A leucine on a helix of the target, a GTPase from Herminiimonas sp., lay against more of the starting binder's side chains than any other residue of the site. Two valines extended this nonpolar patch, and an aspartate and several arginines bordered it. The binder was a helical miniprotein of 64 residues. All structures and outcomes described here were computed, and binding was never measured.

Target sequence: MTACTLVAGGSGTQRQAAIAARIDPQVGTAVILEGLHDAGSPLASAIATPLLQVTTIAVGCPCCGDGLVMRVTLDRVLRRQPATLYVSLADATHVPHFQQYLRAPPYAALVSLCPVVDCDA

Starting binder: SPKDIIKELEKVFEKFIKKYGEEFEKQADRYMKQAEKFLENGISDERFEAIIREVIDLLEEELQ

This is the structural model for those sequences.
């Protein structure tokens, strides 16, 4: 079972910083970064561990027509069975739909949702 | 073209099914149905091709 935390609000840099502050480098961790990011990813630079996998994808909604890339990415990530997963969502209004998506099969059996990290606060 | 890139995606799915077995086949079927729905309902050929290319690239990276 993968512990999944959605990270939303603020800037892309702020969301990456919030993720970096929470990562335990001795635990298998996946990070999915949605949206445009600066050329140098602060997350990849700040934490050099073979247990961390960071994937960047274009913005999409997993329940919408644009969400195929996120769906494939999520499935690919979960096949590795990481202990923790962080998903940085470019649009905070997508959080409720994404939570609902992760509460449905097949993800309900694979993922345990943690509290959302709101970078607007 | 949309038809050409779908054929390329199907080839990648065949490689995955050979490597990971029949459980991936269910995922591949779901991905294909979603891709066909995108093509039916209002997505431009250019955006469709970009989305499917990104999927192909992700899957091919995993095969390596």
């Amino acid at each position: 079972m993968t512990a999944c935390t959605l990270v939303a609000g603020g800037s892309g840099t702020q969301r990456q910083a919030a993720i970096a502050a929470r990562i335990d480098p001795q635990v298998g961790t996946a990070v999915i970064l949605e949206g445009l990011h600066d050329a140098g990813s602060p997350l990849a630079s700040a934490i050099a561990t073979p247990l961390l996998q960071v994937t960047t994808i274009a913005v999409g909604c997993p329940c919408c027509g644009d969400g195929l890339v996120m769906r494939v990415t999520l499935d690919r990530v979960l096949r590795r069975q990481p202990a923790t997963l962080y998903v940085s969502l470019a649009d905070a209004t997508h959080v409720p739909h994404f939570q609902q998506y992760l509460r449905a099969p097949p993800y309900a059996a694979l993922v345990s949702l943690c509290p959302v990290v709101d970078c607007d606060a | 073209s949309p038809k050409d890139i779908i054929k390329e995606l199907e080839k990648v799915f065949e490689k995955f099914i050979k490597k990971y077995g029949e459980e991936f086949e269910k995922q591949a079927d779901r991905y294909m149905k979603q891709a066909e729905k995108f093509l039916e309902n209002g997505i431009s050929d250019e955006r469709f091709e970009a989305i499917i290319r990104e999927v192909i690239d992700l899957l091919e990276e995993e095969l390596q």

The leucine, target L68, was surrounded by binder Y31, Q34 and F38 from helix 2 and I51 and V55 from helix 3. Each step introduced one or more substitutions into the template, the best design so far, and was judged against it.

## Step 1: E54K + E62R

Two glutamates of binder helix 3 became basic: E54 had rested on target V69, and E62 had formed salt bridges with target R76 and R79. Predicted binding was far weaker. The model found no reliable pose, plausibly because R62 faced arginines of its own charge, although K54 may have contributed.

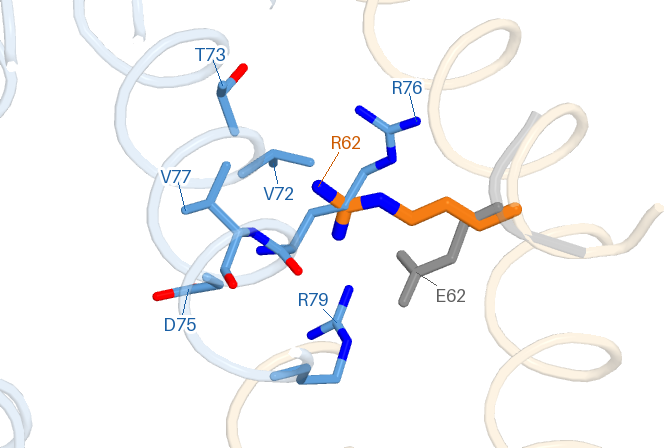
E62R laid onto the template's pose near target R76 and R79, with the old side chain gray, the new one orange and target residues blue. Throughout, dashed lines are the polar contacts of just the one model drawn; the text counts only contacts that most of the models share.

## Step 2: E54H + L59K + E61S

Binder E54 and L59 had touched target V69 and V72, respectively, while E61 paired with target R76. The variant ranked far worse and could not be placed with confidence. Burying a charged lysine against valine was one likely cost.

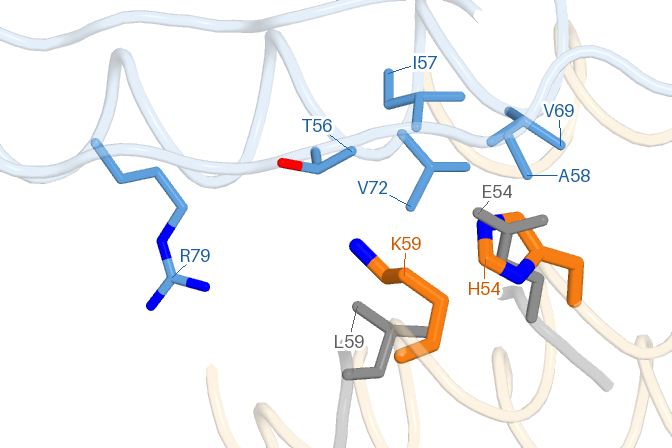
E54H and L59K, with target A58, V69 and V72.

## Step 3: F24Y

This substitution added a hydroxyl to binder F24, a helix 2 ring lying against target R79. The result was a predicted loss. Tyrosine still lay against R79, so the contacts did not explain the difference.

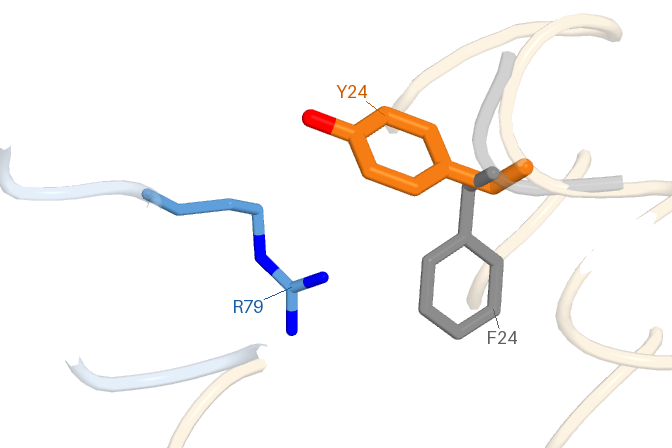
F24Y beside target R79.

## Step 4: A35V + F38H + E62Q

On binder helix 2, A35 had grazed target L68 and F38 had covered it; E62 had paired with target R76 and R79. A large predicted loss followed, with no dependable pose. A more polar ring beside the leucine and a missing charge beside the arginines were both possible causes.

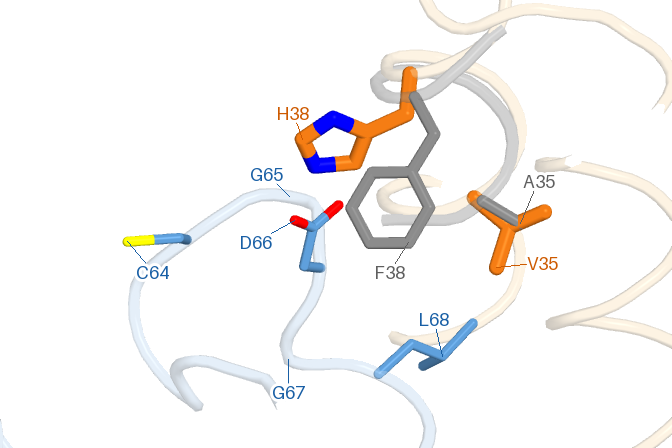
F38H and A35V laid onto the template's pose, with target residues C64 to L68.

## Step 5: F24I + Q27F + R30Y

Along binder helix 2, F24 had contacted target R79, Q27 had touched target D75 and hydrogen-bonded to R79, and R30 had brushed target P106. By the model, the variant was far less likely to bind. No convincing complex emerged, perhaps because phenylalanine brought bulk into a charged region without replacing the glutamine's hydrogen bond.

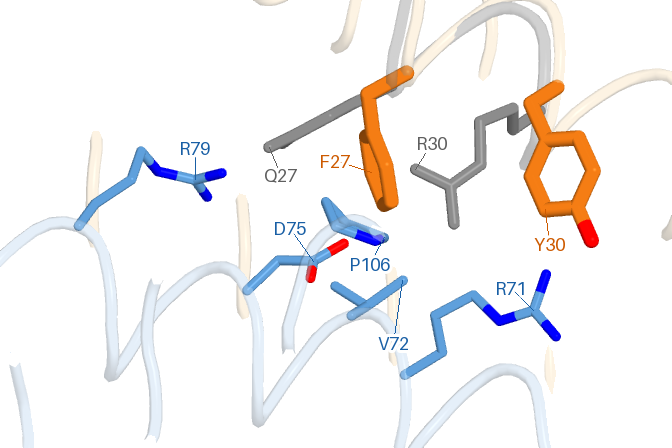
Q27F and R30Y superposed on the template's pose, with target D75, R79 and P106.

## Step 6: Q34E + L58E

Binder Q34 had lain on target L68 and hydrogen-bonded to target R71, while the backbone of L58, in helix 3, bonded to target R76. The pair ranked far worse. The pose was uncertain, but the result suggested that a nearby arginine was not enough to make an acid favorable.

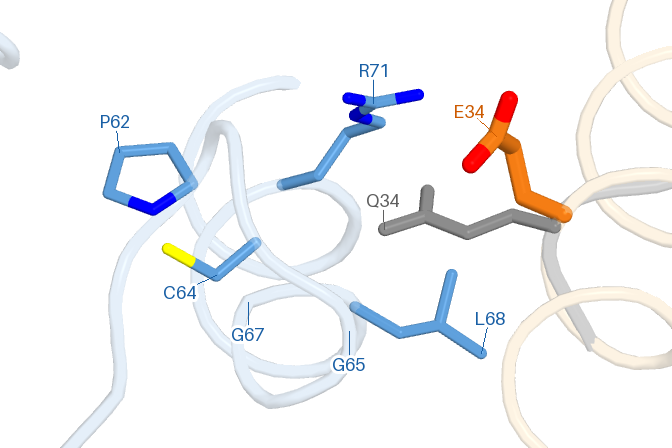
Q34E laid onto the template's pose near target L68 and R71.

## Step 7: Q34L

Here binder Q34 changed alone, giving up the amide that bonded to target R71. Predicted binding was essentially unchanged, and the starting design remained the template. Leucine rested against target L68 and R71, so nonpolar contact may have compensated for the hydrogen bond.

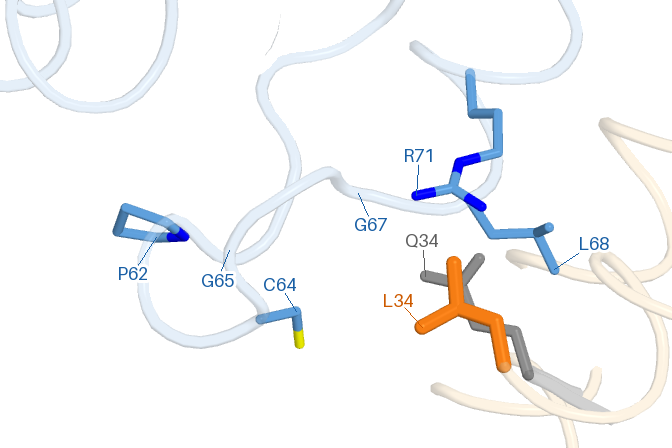
Q34L with target L68 and R71.

## Step 8: Q27E + E54L + E62D

Binder Q27 had met target D75 and R79, E54 target V69, and E62 target R76 and R79. Predicted binding was weaker. L54 and D62 kept their predecessors' partners, and E27 formed a salt bridge with R79 but sat close to the negative D75. That repulsion may have been the cost, along with a lost contact between binder F38 and target L68.

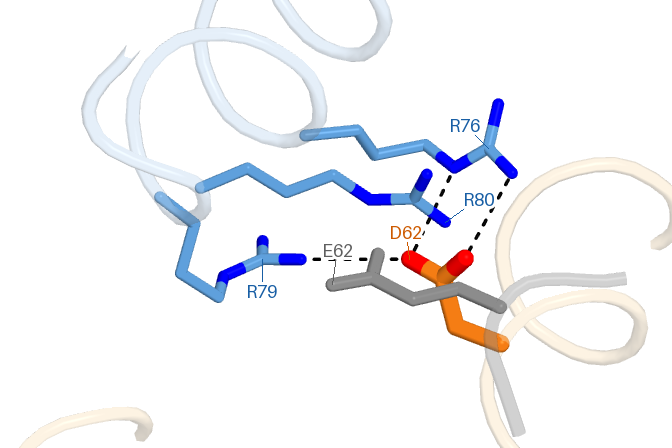
E62D with target R76, R79 and R80.

## Step 9: R30E + F38M + E62D

Binder R30 had scarcely reached target P106, F38 had lain on target L68, and E62 had bridged target R76 and R79. The combination gave a predicted gain and became the template. E30 paired with target R71, M38 stayed on L68, and D62 added target R80 to its salt bridges. Better charge matching was a likely reason, though no single substitution could be credited.

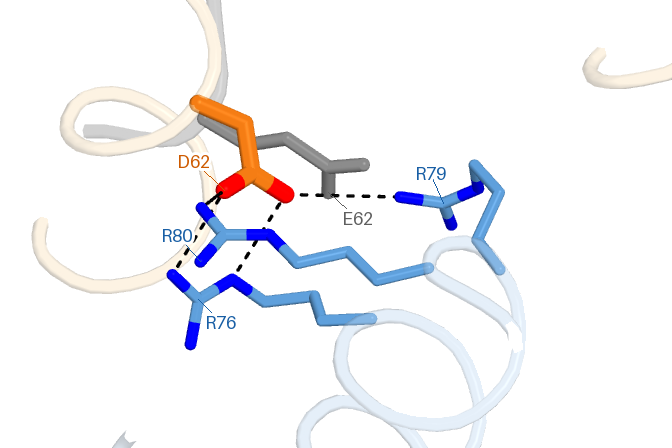
E62D among target R76, R79 and R80.

## Step 10: E61K

The charge of binder E61, a helix 3 partner of target R76, was reversed. The variant ranked about the same and was not retained. Lysine made only glancing contact with R76, suggesting that this salt bridge was dispensable while binder D62 engaged the same arginine.

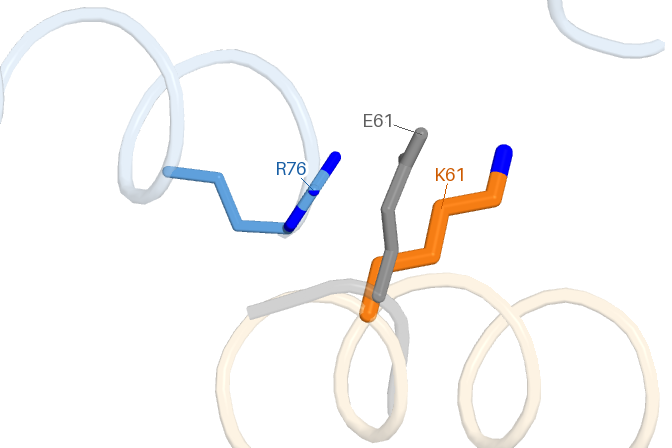
E61K beside target R76.

## Step 11: I52L + D62N

In binder helix 3, I52 had only skimmed target L68, whereas D62 had paired with target R76, R79 and R80. Predicted binding became far weaker, and no pose was trustworthy. Asparagine resembles aspartate in shape but is neutral, which pointed to the lost charge without excluding an effect of I52L.

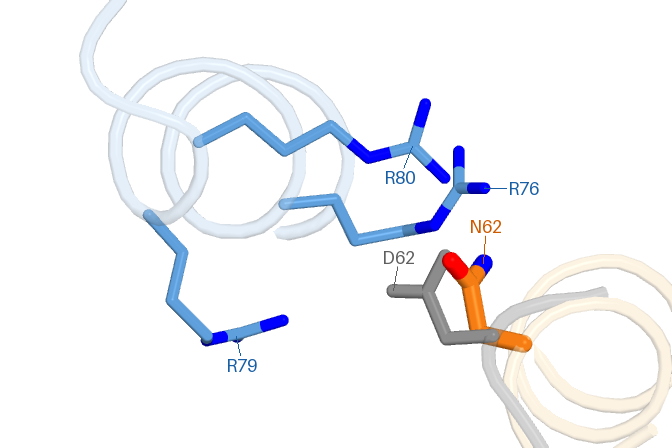
D62N superposed on the template's pose, with target R76, R79 and R80.

## Step 12: Y20L + A35I

Binder Y20, in helix 1, had made no consistent target contact, and A35 had only just reached target L68. This variant ranked better, and both substitutions were carried forward. L20 settled against target R79 and I35 against L68. The added packing apparently outweighed the loss of binder E30's salt bridge to target R71 and of binder D62's packing on target R76.

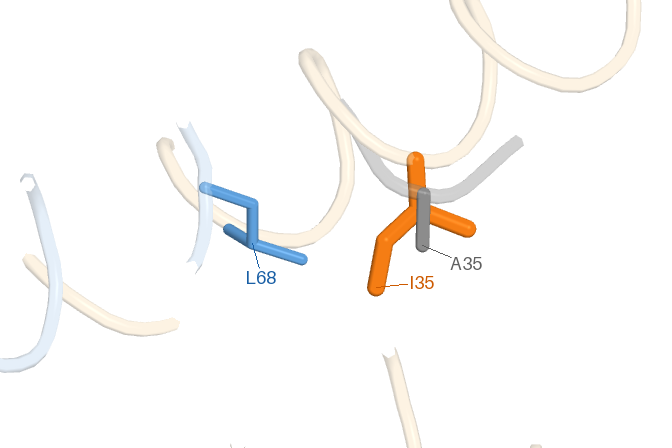
A35I beside target L68.

## Step 13: N41A + D62W

Binder N41, in helix 2, had lacked a regular partner, while D62 held target R76, R79 and R80. The model judged the variant less likely to bind. A41 brushed target C64, and W62 lay across target D75, R76 and R79. Around R79, binder E23 and F24 gained contacts as L20 and Q27 lost theirs. Aromatic packing probably made up only partly for the aspartate's salt bridges.

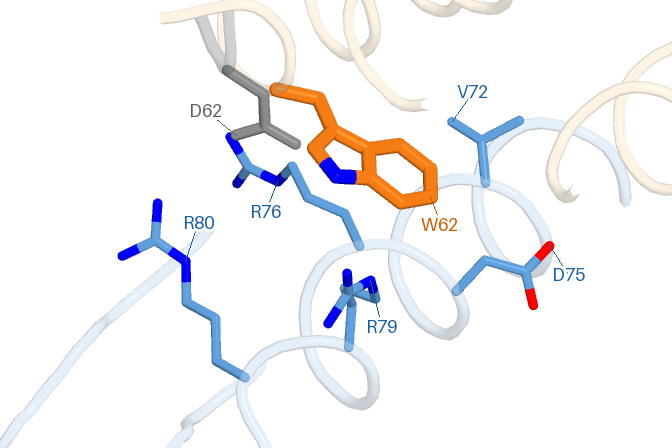
D62W with target D75, R76, R79 and R80.

## Step 14: L58G

Binder L58 had leaned on target R76 and hydrogen-bonded to it through the backbone. With glycine there, predicted binding was stronger, and the variant became the template. The backbone bond survived, binder E30 regained target R71, and binder D62 packed on R76 again while losing its bridge to target R79. Glycine usually destabilizes helices, but here removing a side chain may have let the binder sit more comfortably.

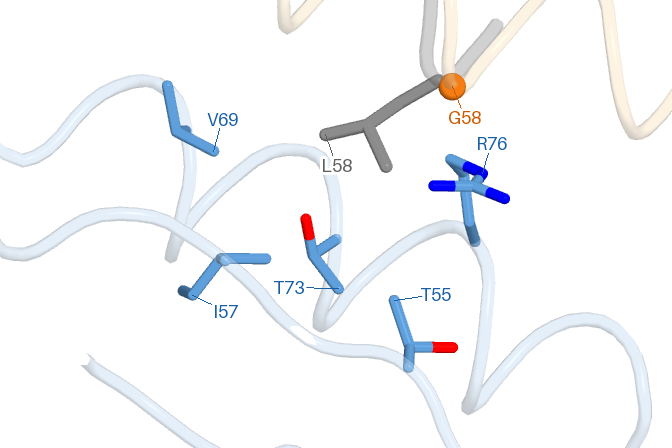
L58G with target V69, T73 and R76.

## Step 15: Q27L + G58E

Binder Q27 had touched target D75 and bonded to target R79, and G58 had offered its backbone to target R76. The predicted loss was large. L27 kept the D75 contact without the hydrogen bond, while E58 gained packing and a salt bridge with R76. Either the missing bond or crowding at position 58 could have been responsible.

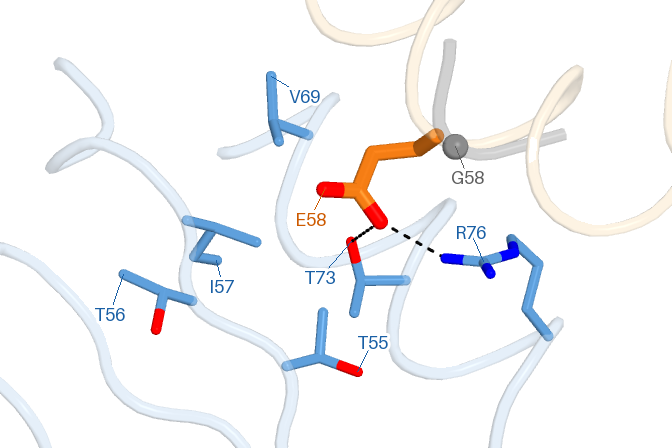
G58E with target I57, V69, T73 and R76.

## Step 16: F16G + E30P + G58L

Binder F16, in helix 1, had grazed target R79, E30 had paired with target R71, and G58 had bonded to target R76. The design ranked far worse. L58 reached target V72 and R76, but R71 lost both the salt bridge and its hydrogen bond to binder Q34. Proline within helix 2 and glycine in place of a large ring may also have disturbed the fold.

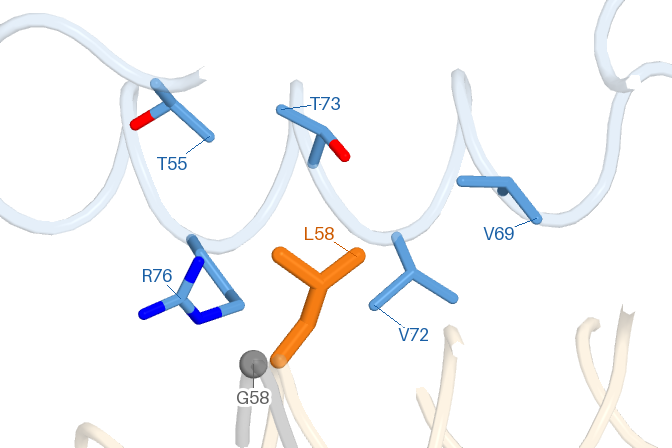
G58L with target V72, T73 and R76.

## Step 17: G58D + E61Y

Both binder residues had engaged target R76, G58 by its backbone and E61 by its charge. Predicted binding was much weaker. D58 formed a salt bridge with R76 but lost the backbone bond, and Y61 found no lasting partner. Because position 61 had tolerated lysine, the aspartate was the likelier cause.

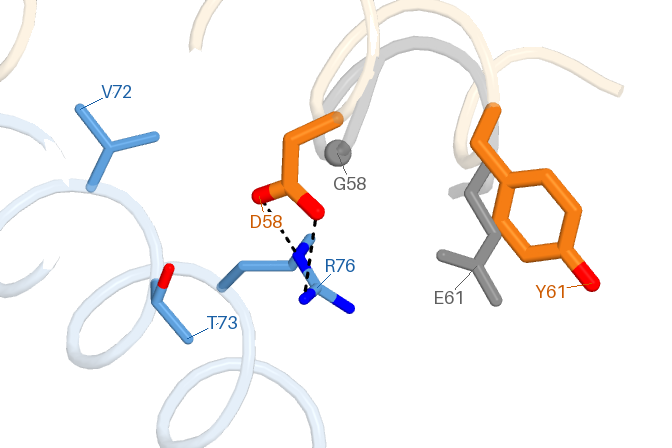
G58D and E61Y, with target V72, T73 and R76.

## Step 18: M38W + E54W + E61D

Binder M38 had covered target L68, E54 had touched target V69 and hydrogen-bonded to the backbone of target A58, and E61 had paired with target R76. The outcome was a large predicted loss. The tryptophans kept the nonpolar contacts, but the A58 bond disappeared and D61 disengaged. Binder E30 and Q34 lost their bonds to target R71, and binder I51 left L68, as though the bulky rings had shifted the interface.

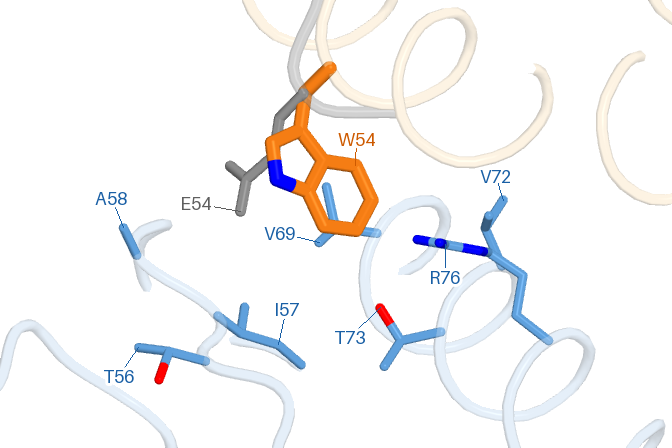
E54W with target I57, A58 and V69.

## Step 19: G58E

Glutamate alone replaced binder G58, whose backbone had bonded to target R76. By the model, binding was far less likely. E58 kept that bond and added packing and a salt bridge with R76, so lost contacts offered no explanation. Since glycine had also outranked leucine, a shortage of room was the simplest inference.

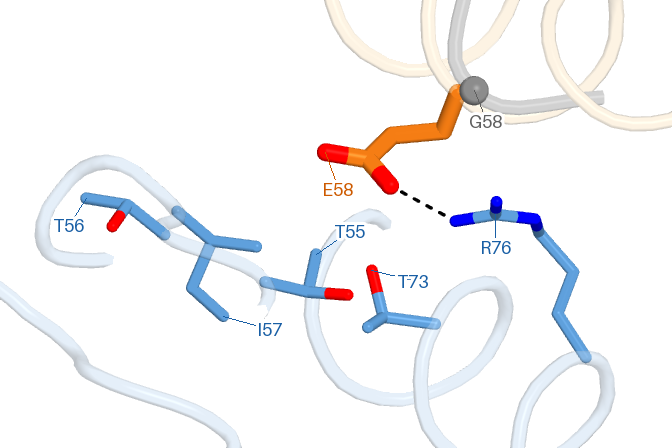
G58E beside target T56, I57, T73 and R76.

## The final design

The best design came from step 14 and carried Y20L + R30E + A35I + F38M + L58G + E62D. It ranked far better than the start, and its interface was predicted with confidence.

Final binder: SPKDIIKELEKVFEKFIKKLGEEFEKQADEYMKQIEKMLENGISDERFEAIIREVIDGLEEDLQ

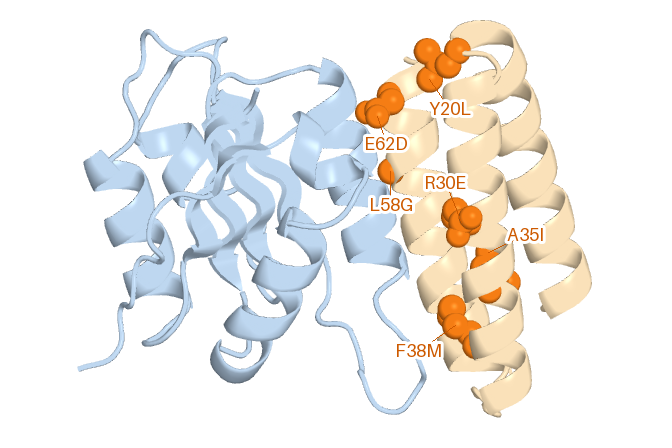
The final complex, with the target pale blue, the binder pale orange and side chains that differ from the start as orange spheres.

The predictions favored nonpolar cover for target L68, V69 and V72, supplied by binder Y31, I35, M38, I51, V55 and L59. Y31 also hydrogen-bonded to target D75, although it, I51 and V55 were never varied. Binder L20 and F24 lay against target R79, with phenylalanine preferred to tyrosine at 24.

Around this patch, the favored binder had an acid at 62 facing target R76 and R80, glutamine at 27 between target D75 and R79, glutamate at 30 for target R71, and glutamate at 54 for the backbone of target A58. These preferences rested on combined substitutions. Single substitutions showed that position 34 accepted leucine and 61 accepted lysine, while glycine was the best residue tried at 58.

The predictions argued against removing the negative charge at binder position 62 or adding a side chain at 58, even one that formed a salt bridge. With less certainty, they also disfavored lysine at 59, an acid at 27 and tryptophans at 38 and 54.